# Editing a minibinder against an AlpA family transcriptional regulator

The target was an AlpA family transcriptional regulator from Massilia.

Target sequence: MIQNDHLIPVTKVASILGIGVSTAWLWCTTKAGFPIPMRLSPKCTRWSLNEVNSFAEGLKLARYCG

Starting binder: SIYERRAKEIVEGLIRMIEKNFPDSKQAQRIVKEIRELAKDPGNNINDIFELLVIIALNHPMSDDQSAEFVSLMKQLVAVDRAAAAAQ

Structure prediction before any mutation:
Amino acid sequence: MIQNDHLIPVTKVASILGIGVSTAWLWCTTKAGFPIPMRLSPKCTRWSLNEVNSFAEGLKLARYCG
Amino acid sequence: SIYERRAKEIVEGLIRMIEKNFPDSKQAQRIVKEIRELAKDPGNNINDIFELLVIIALNHPMSDDQSAEFVSLMKQLVAVDRAAAAAQ
């Protein structure tokens, strides 16, 4: 089930999506379908790389379909 | 700096909103205490502040009105952070 997945920090999420780190935090609360992070410990919040990539693909599909 | 003062004002607004809307949440109470300490130096602590605010938002259901207020303040904080970075 978990094949080639990685847990990535907000800085990597921001880099993958081409947005600022503060925007990535904002999107957690505002952007429909944004991957829900995991809090592994205090100040250790991570995202699934596969989920972030899937979110990015969804944005591309919305562009073409809309 | 003007950005530091503005950031402190916005964070205080977020704290007041959280305390008003989740007065019985022990998680929110603990997080607010931590945010207050971090807000003494918001420029160096801004990512930690954002993370804690997101944790509150993900763990506390909000009405449409509560969500709109939270998002408005979050957007203002993002704008100040970006303006501060651009001024460097």
């Amino acid at each position: 089930m978990i094949q080639n997945d990685h847990l990535i920090p907000v800085t990597k999420v921001a880099s993958i999506l081409g947005i600022g780190v503060s925007t990535a935090w904002l999107w957690c609360t505002t952007k429909a379908g944004f991957p829900i992070p995991m809090r592994l410990s205090p100040k250790c919040t991570r995202w699934s790389l596969n989920e972030v990539n899937s979110f990015a693909e969804g944005l591309k599909l919305a562009r073409y379909c809309g | 700096s003007i950005y530091e003062r503005r950031a402190k004002e916005i964070v205080e607004g977020l704290i007041r909103m959280i305390e008003k809307n989740f007065p019985d949440s022990k998680q929110a109470q603990r997080i607010v205490k931590e945010i207050r300490e971090l807000a003494k130096d918001p420029g160096n602590n801004i990512n930690d502040i954002f993370e804690l605010l997101v944790i509150i938002a993900l763990n506390h259901p909000m009405s449409d009105d509560q969500s709109a207020e939270f998002v408005s303040l979050m957007k203002q904080l993002v704008a100040v952070d970006r303006a501060a970075a651009a001024a460097q």

All structures and binding effects described here were predicted, not measured.

## S67H

Introducing S67H into the binder raised its predicted affinity. The serine, on helix 4, had no steady contact with the target, whereas histidine hydrogen-bonded to the backbone of target T29, probably thanks to its longer reach. This mutant became the template, the best design so far and the base for further edits.

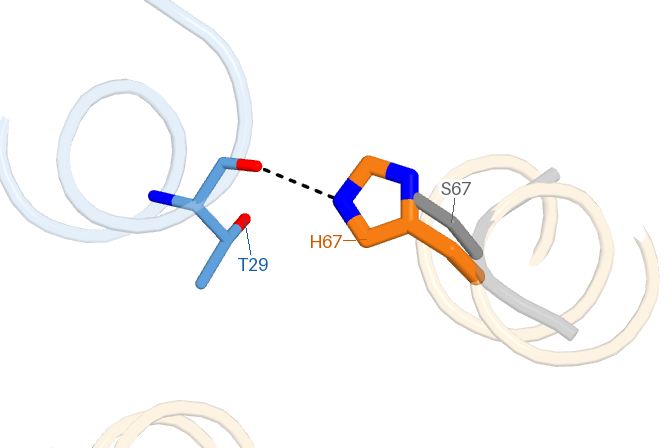
S67H beside target T29, with the old side chain in gray, the new one in orange and the target in blue. These views use one predicted model apiece and draw its polar contacts as dashes; the text counts only contacts that most of the models share.

## F50Y+E51V

For F50Y+E51V, the computed call was weaker binding. On helix 3, tyrosine kept the phenylalanine's contact with target W25 but not with S22. Valine lay against target W25 and R39 but could not replace the glutamate's hydrogen bonds to T45. Binder D81 also lost its bond to target S22. Either edit could have been responsible, and neither was kept.

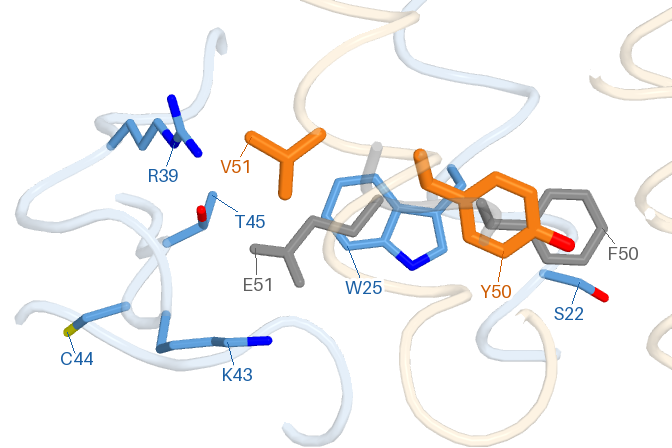
F50Y+E51V among target S22, W25, R39 and T45.

## V78S+D81N

Per the model, binding after V78S+D81N moved sharply downward, so the template stood. On helix 4, V78 had rested against target S22 and L26, while D81 had hydrogen-bonded to S22. The mutant could not be placed reliably on the target, leaving no new contacts to explain the drop.

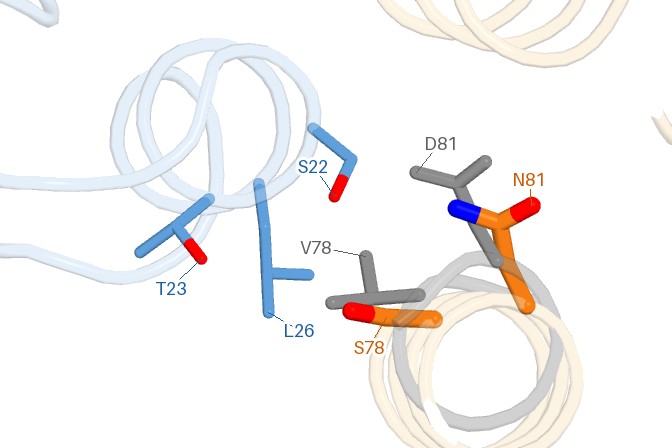
V78S+D81N with target S22, T23 and L26.

## E34Y

With E34Y introduced, predicted affinity fell, and the edit was dropped. This helix 2 position traded a salt bridge with target K43 for a hydrogen bond and packing against the same lysine. Elsewhere, binder E51 lost its bond to the backbone of target T45, and binder M74 came away from target L26, suggesting that the bulky ring unsettled the wider interface.

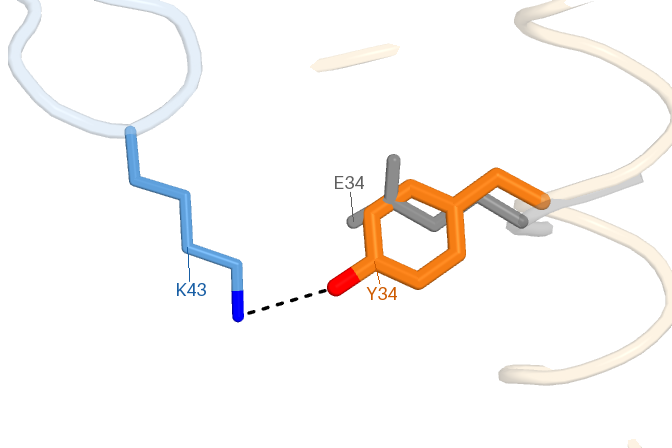
E34Y next to target K43.

## E34D

Our calculations indicated that E34D was roughly neutral toward complex formation, and the template was unchanged. The shorter aspartate had no lasting contact with the target, so the salt bridge to target K43 looked dispensable. Tyrosine's penalty therefore probably came from something other than losing that bridge.

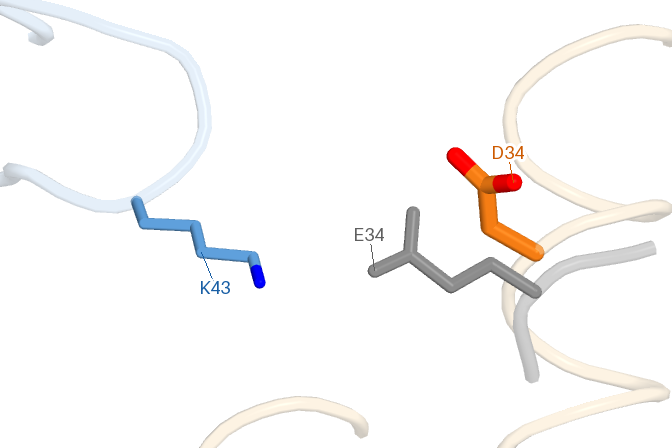
E34D next to target K43.

## I55L

Taken alone, the I55L mutant was expected to bind more tightly than the template, and it took over that role. Both side chains leaned from helix 3 onto target R39, but with leucine, binder D48 regained the packing and salt bridge with target K43 seen in the starting design. Moving the side chain's branch point outward may have let the helix settle better.

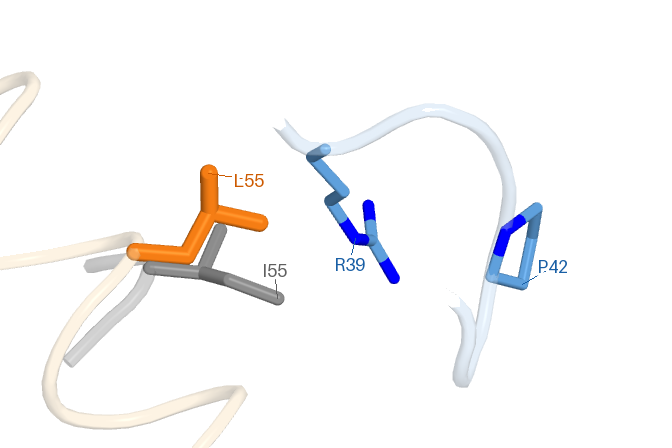
I55L with target R39 and P42.

## V54M+R82H

Introducing V54M+R82H greatly lowered predicted affinity, and both edits were discarded. Methionine, on helix 3, kept the valine's contacts with target W25 and C28 and added P37. Histidine, on helix 4, hydrogen-bonded to target S22, where arginine had only grazed S22 and T23. These added contacts did not explain the loss, though crowding at position 54 was one possibility.

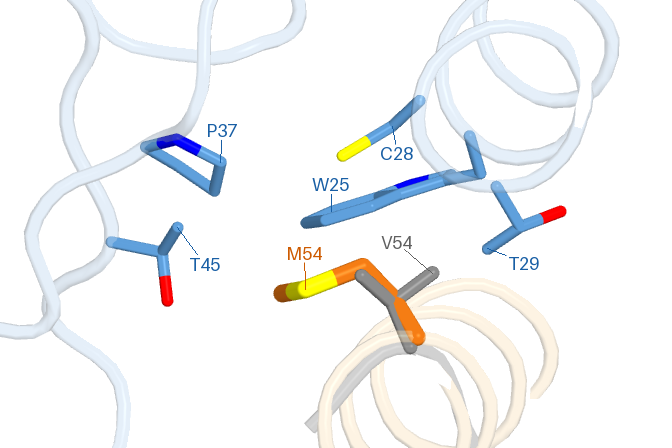
V54M among target W25, C28, T29, P37 and T45.

## L58Y+R82E

The prediction for L58Y+R82E was that binding went up. Leucine, on helix 3, had touched only target P37. Tyrosine spread across target C28, I36 and P37 and hydrogen-bonded to the C28 backbone, a job suited to a ring tipped with a hydroxyl. E82 formed a hydrogen bond to target T23, and binder E51 gained bonds to the backbone of target K43 and C44. The pair entered the template together, with neither edit's share established.

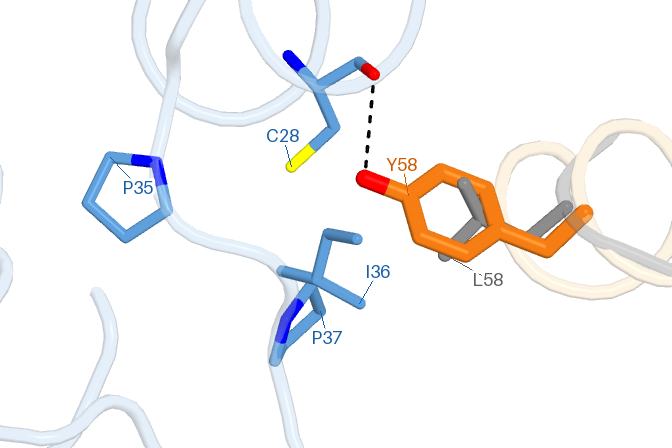
L58Y with target C28, P35, I36 and P37.

## A57H+Y58L

Modelled binding after A57H+Y58L moved neither clearly up nor down, so the template kept A57 and Y58. Histidine settled against target T29, which alanine had scarcely reached, while the restored leucine touched only target P37. Either histidine made up for the missing tyrosine, or tyrosine mattered less than its contacts suggested.

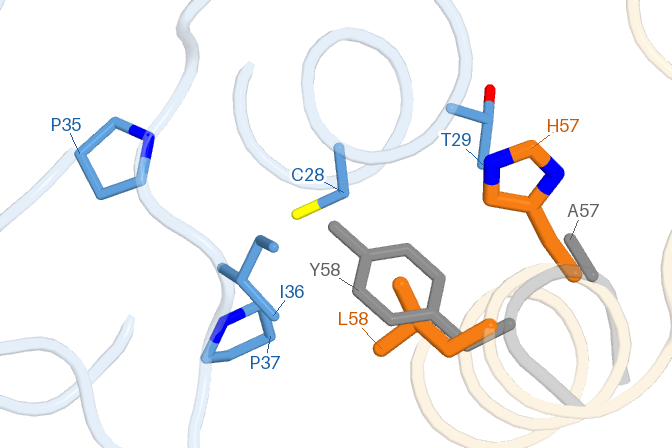
A57H+Y58L with target C28, T29, I36 and P37.

## E51D

With E51D in place, computed affinity held about steady, and the edit was not adopted. Aspartate kept the glutamate's packing against target W25, its salt bridge with R39 and its hydrogen bond to T45, but gave up the backbone bonds to target K43, C44 and T45. The contacts that both acids could make were apparently enough.

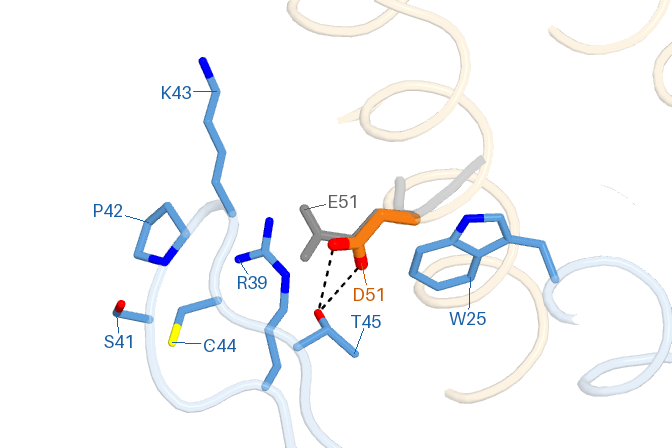
E51D among target W25, R39, K43, C44 and T45.

## F70L

The calculations found F70L about neutral toward complex formation, and F70 stayed. Leucine lost the ring's contact with target T29, but binder M74, a turn along helix 4, gained one with that threonine and may have compensated.

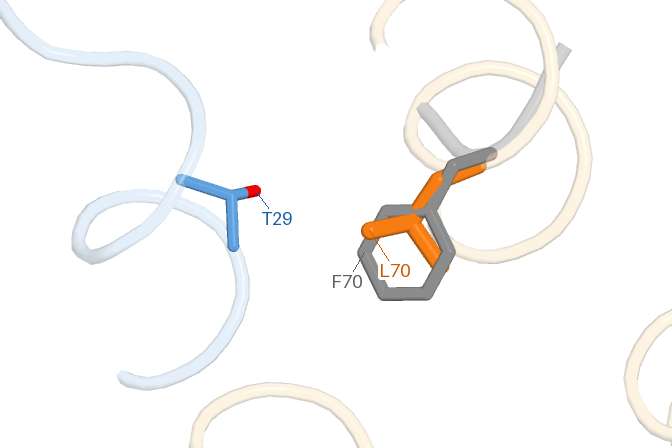
F70L beside target T29.

## V78H

On its own, the V78H mutant was expected to bind far less tightly than the template, and it was set aside. Histidine still met target S22 and L26 and added a hydrogen bond to T23, while binder M74 picked up target T29. On helix 3, however, binder N47 lost its hydrogen bond to target W25, and binder D48 lost its hold on target K43. A larger, more polar residue here may have tilted the binder.

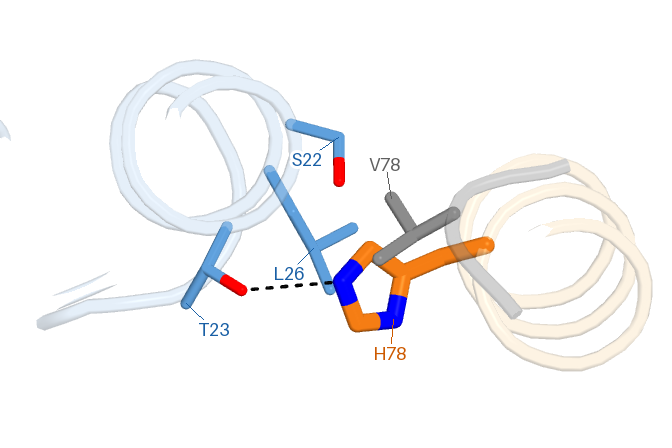
V78H with target S22, T23 and L26.

## F50I+L55D

Putting F50I+L55D into the binder cut its predicted affinity steeply, leaving the template as it was. Isoleucine preserved the contacts with target S22 and W25, and aspartate replaced leucine's packing against target R39 with a salt bridge. Binder N47 swapped its bond to target W25 for contact with V21, and binder D48 parted from target K43. The new charge pair apparently could not offset the losses, though the blame could not be assigned to either edit.

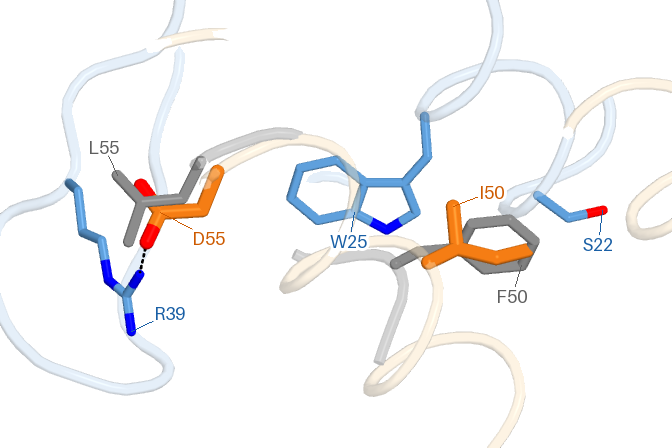
F50I+L55D with target S22, W25 and R39.

## L55N

The computed call for L55N was reduced binding, so leucine remained. Asparagine only brushed target R39 and P42. Binder E34 regained its salt bridge to target K43, but binder E51, Y58 and M74 lost contacts with the target's K43 backbone, I36 and L26, respectively. Position 55 seemed to need a suitably shaped nonpolar group against the arginine's long side chain.

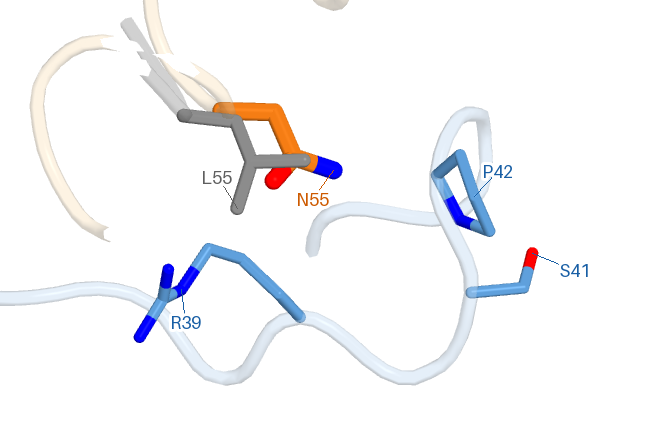
L55N near target R39, S41 and P42.

## D48E

Per the model, binding after D48E stayed about level, and D48 was retained. Both acids on helix 3 lay against target K43 and formed a salt bridge with it, the flexible lysine presumably accommodating the extra length. Binder E51 lost its bond to the backbone of target C44 at no evident cost.

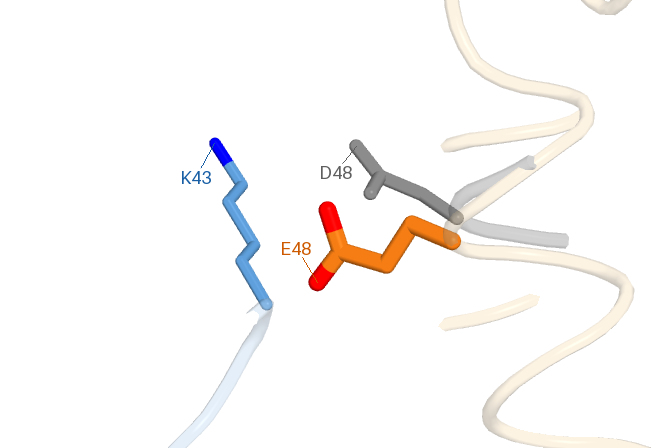
D48E beside target K43.

## V78K

With V78K introduced, predicted affinity fell a long way, and valine was kept. Lysine touched target S22 and T23 but abandoned L26. Binder E51 lost its backbone bonds to target K43 and C44, and binder F70 left target T29. A long, charged side chain seemed a poor match for the spot that compact, nonpolar valine had filled.

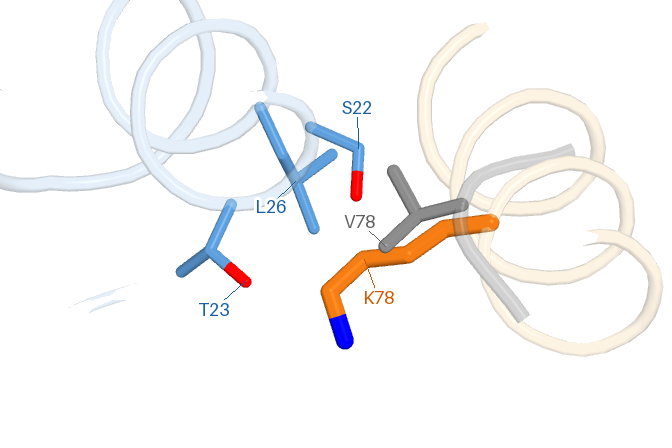
V78K with target S22, T23 and L26.

## The final design: I55L+L58Y+S67H+R82E

The best design carried I55L+L58Y+S67H+R82E. It was predicted to bind far better than the starting binder, with a confidently modelled interface.

Final sequence: SIYERRAKEIVEGLIRMIEKNFPDSKQAQRIVKEIRELAKDPGNNINDIFELLVLIAYNHPMSDDQHAEFVSLMKQLVAVDEAAAAAQ

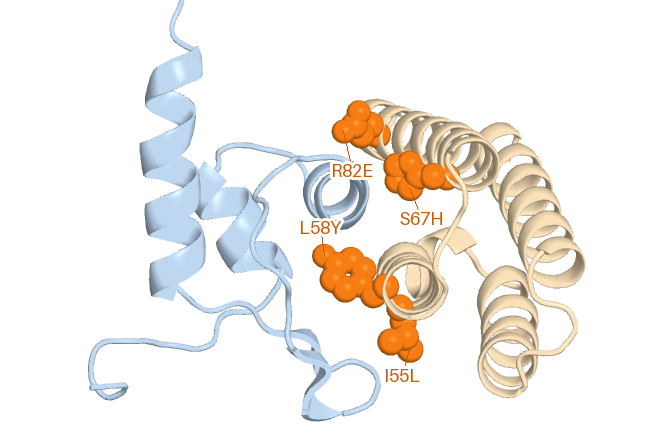
The final complex, with the target in pale blue, the binder in pale orange and the side chains changed by I55L+L58Y+S67H+R82E as orange spheres.

## What this target wants from a binder

The predictions favored an interface carried by binder helices 3 and 4. On helix 3, that meant nonpolar F50 and V54 against target W25, and leucine at 55 against target R39. Acids at binder positions 48 and 51 paired with target K43 and R39, respectively, and either acid length served.

On helix 4, the predictions favored histidine at 67, reaching the backbone of target T29, and compact valine at 78 beside target S22 and L26. Binder Y58 and E82 helped as a pair, offering hydrogen bonds to target C28 and T23. Binder F70 tolerated leucine.

The predictions argued against large polar or charged residues at binder position 78, asparagine at 55 and tyrosine at 34. They also disfavored F50Y+E51V, V78S+D81N, V54M+R82H and F50I+L55D, each judged only as a pair. Several of these mutants gained a hydrogen bond or salt bridge and still lost predicted affinity, so a new contact is best weighed against what happens across the rest of the interface.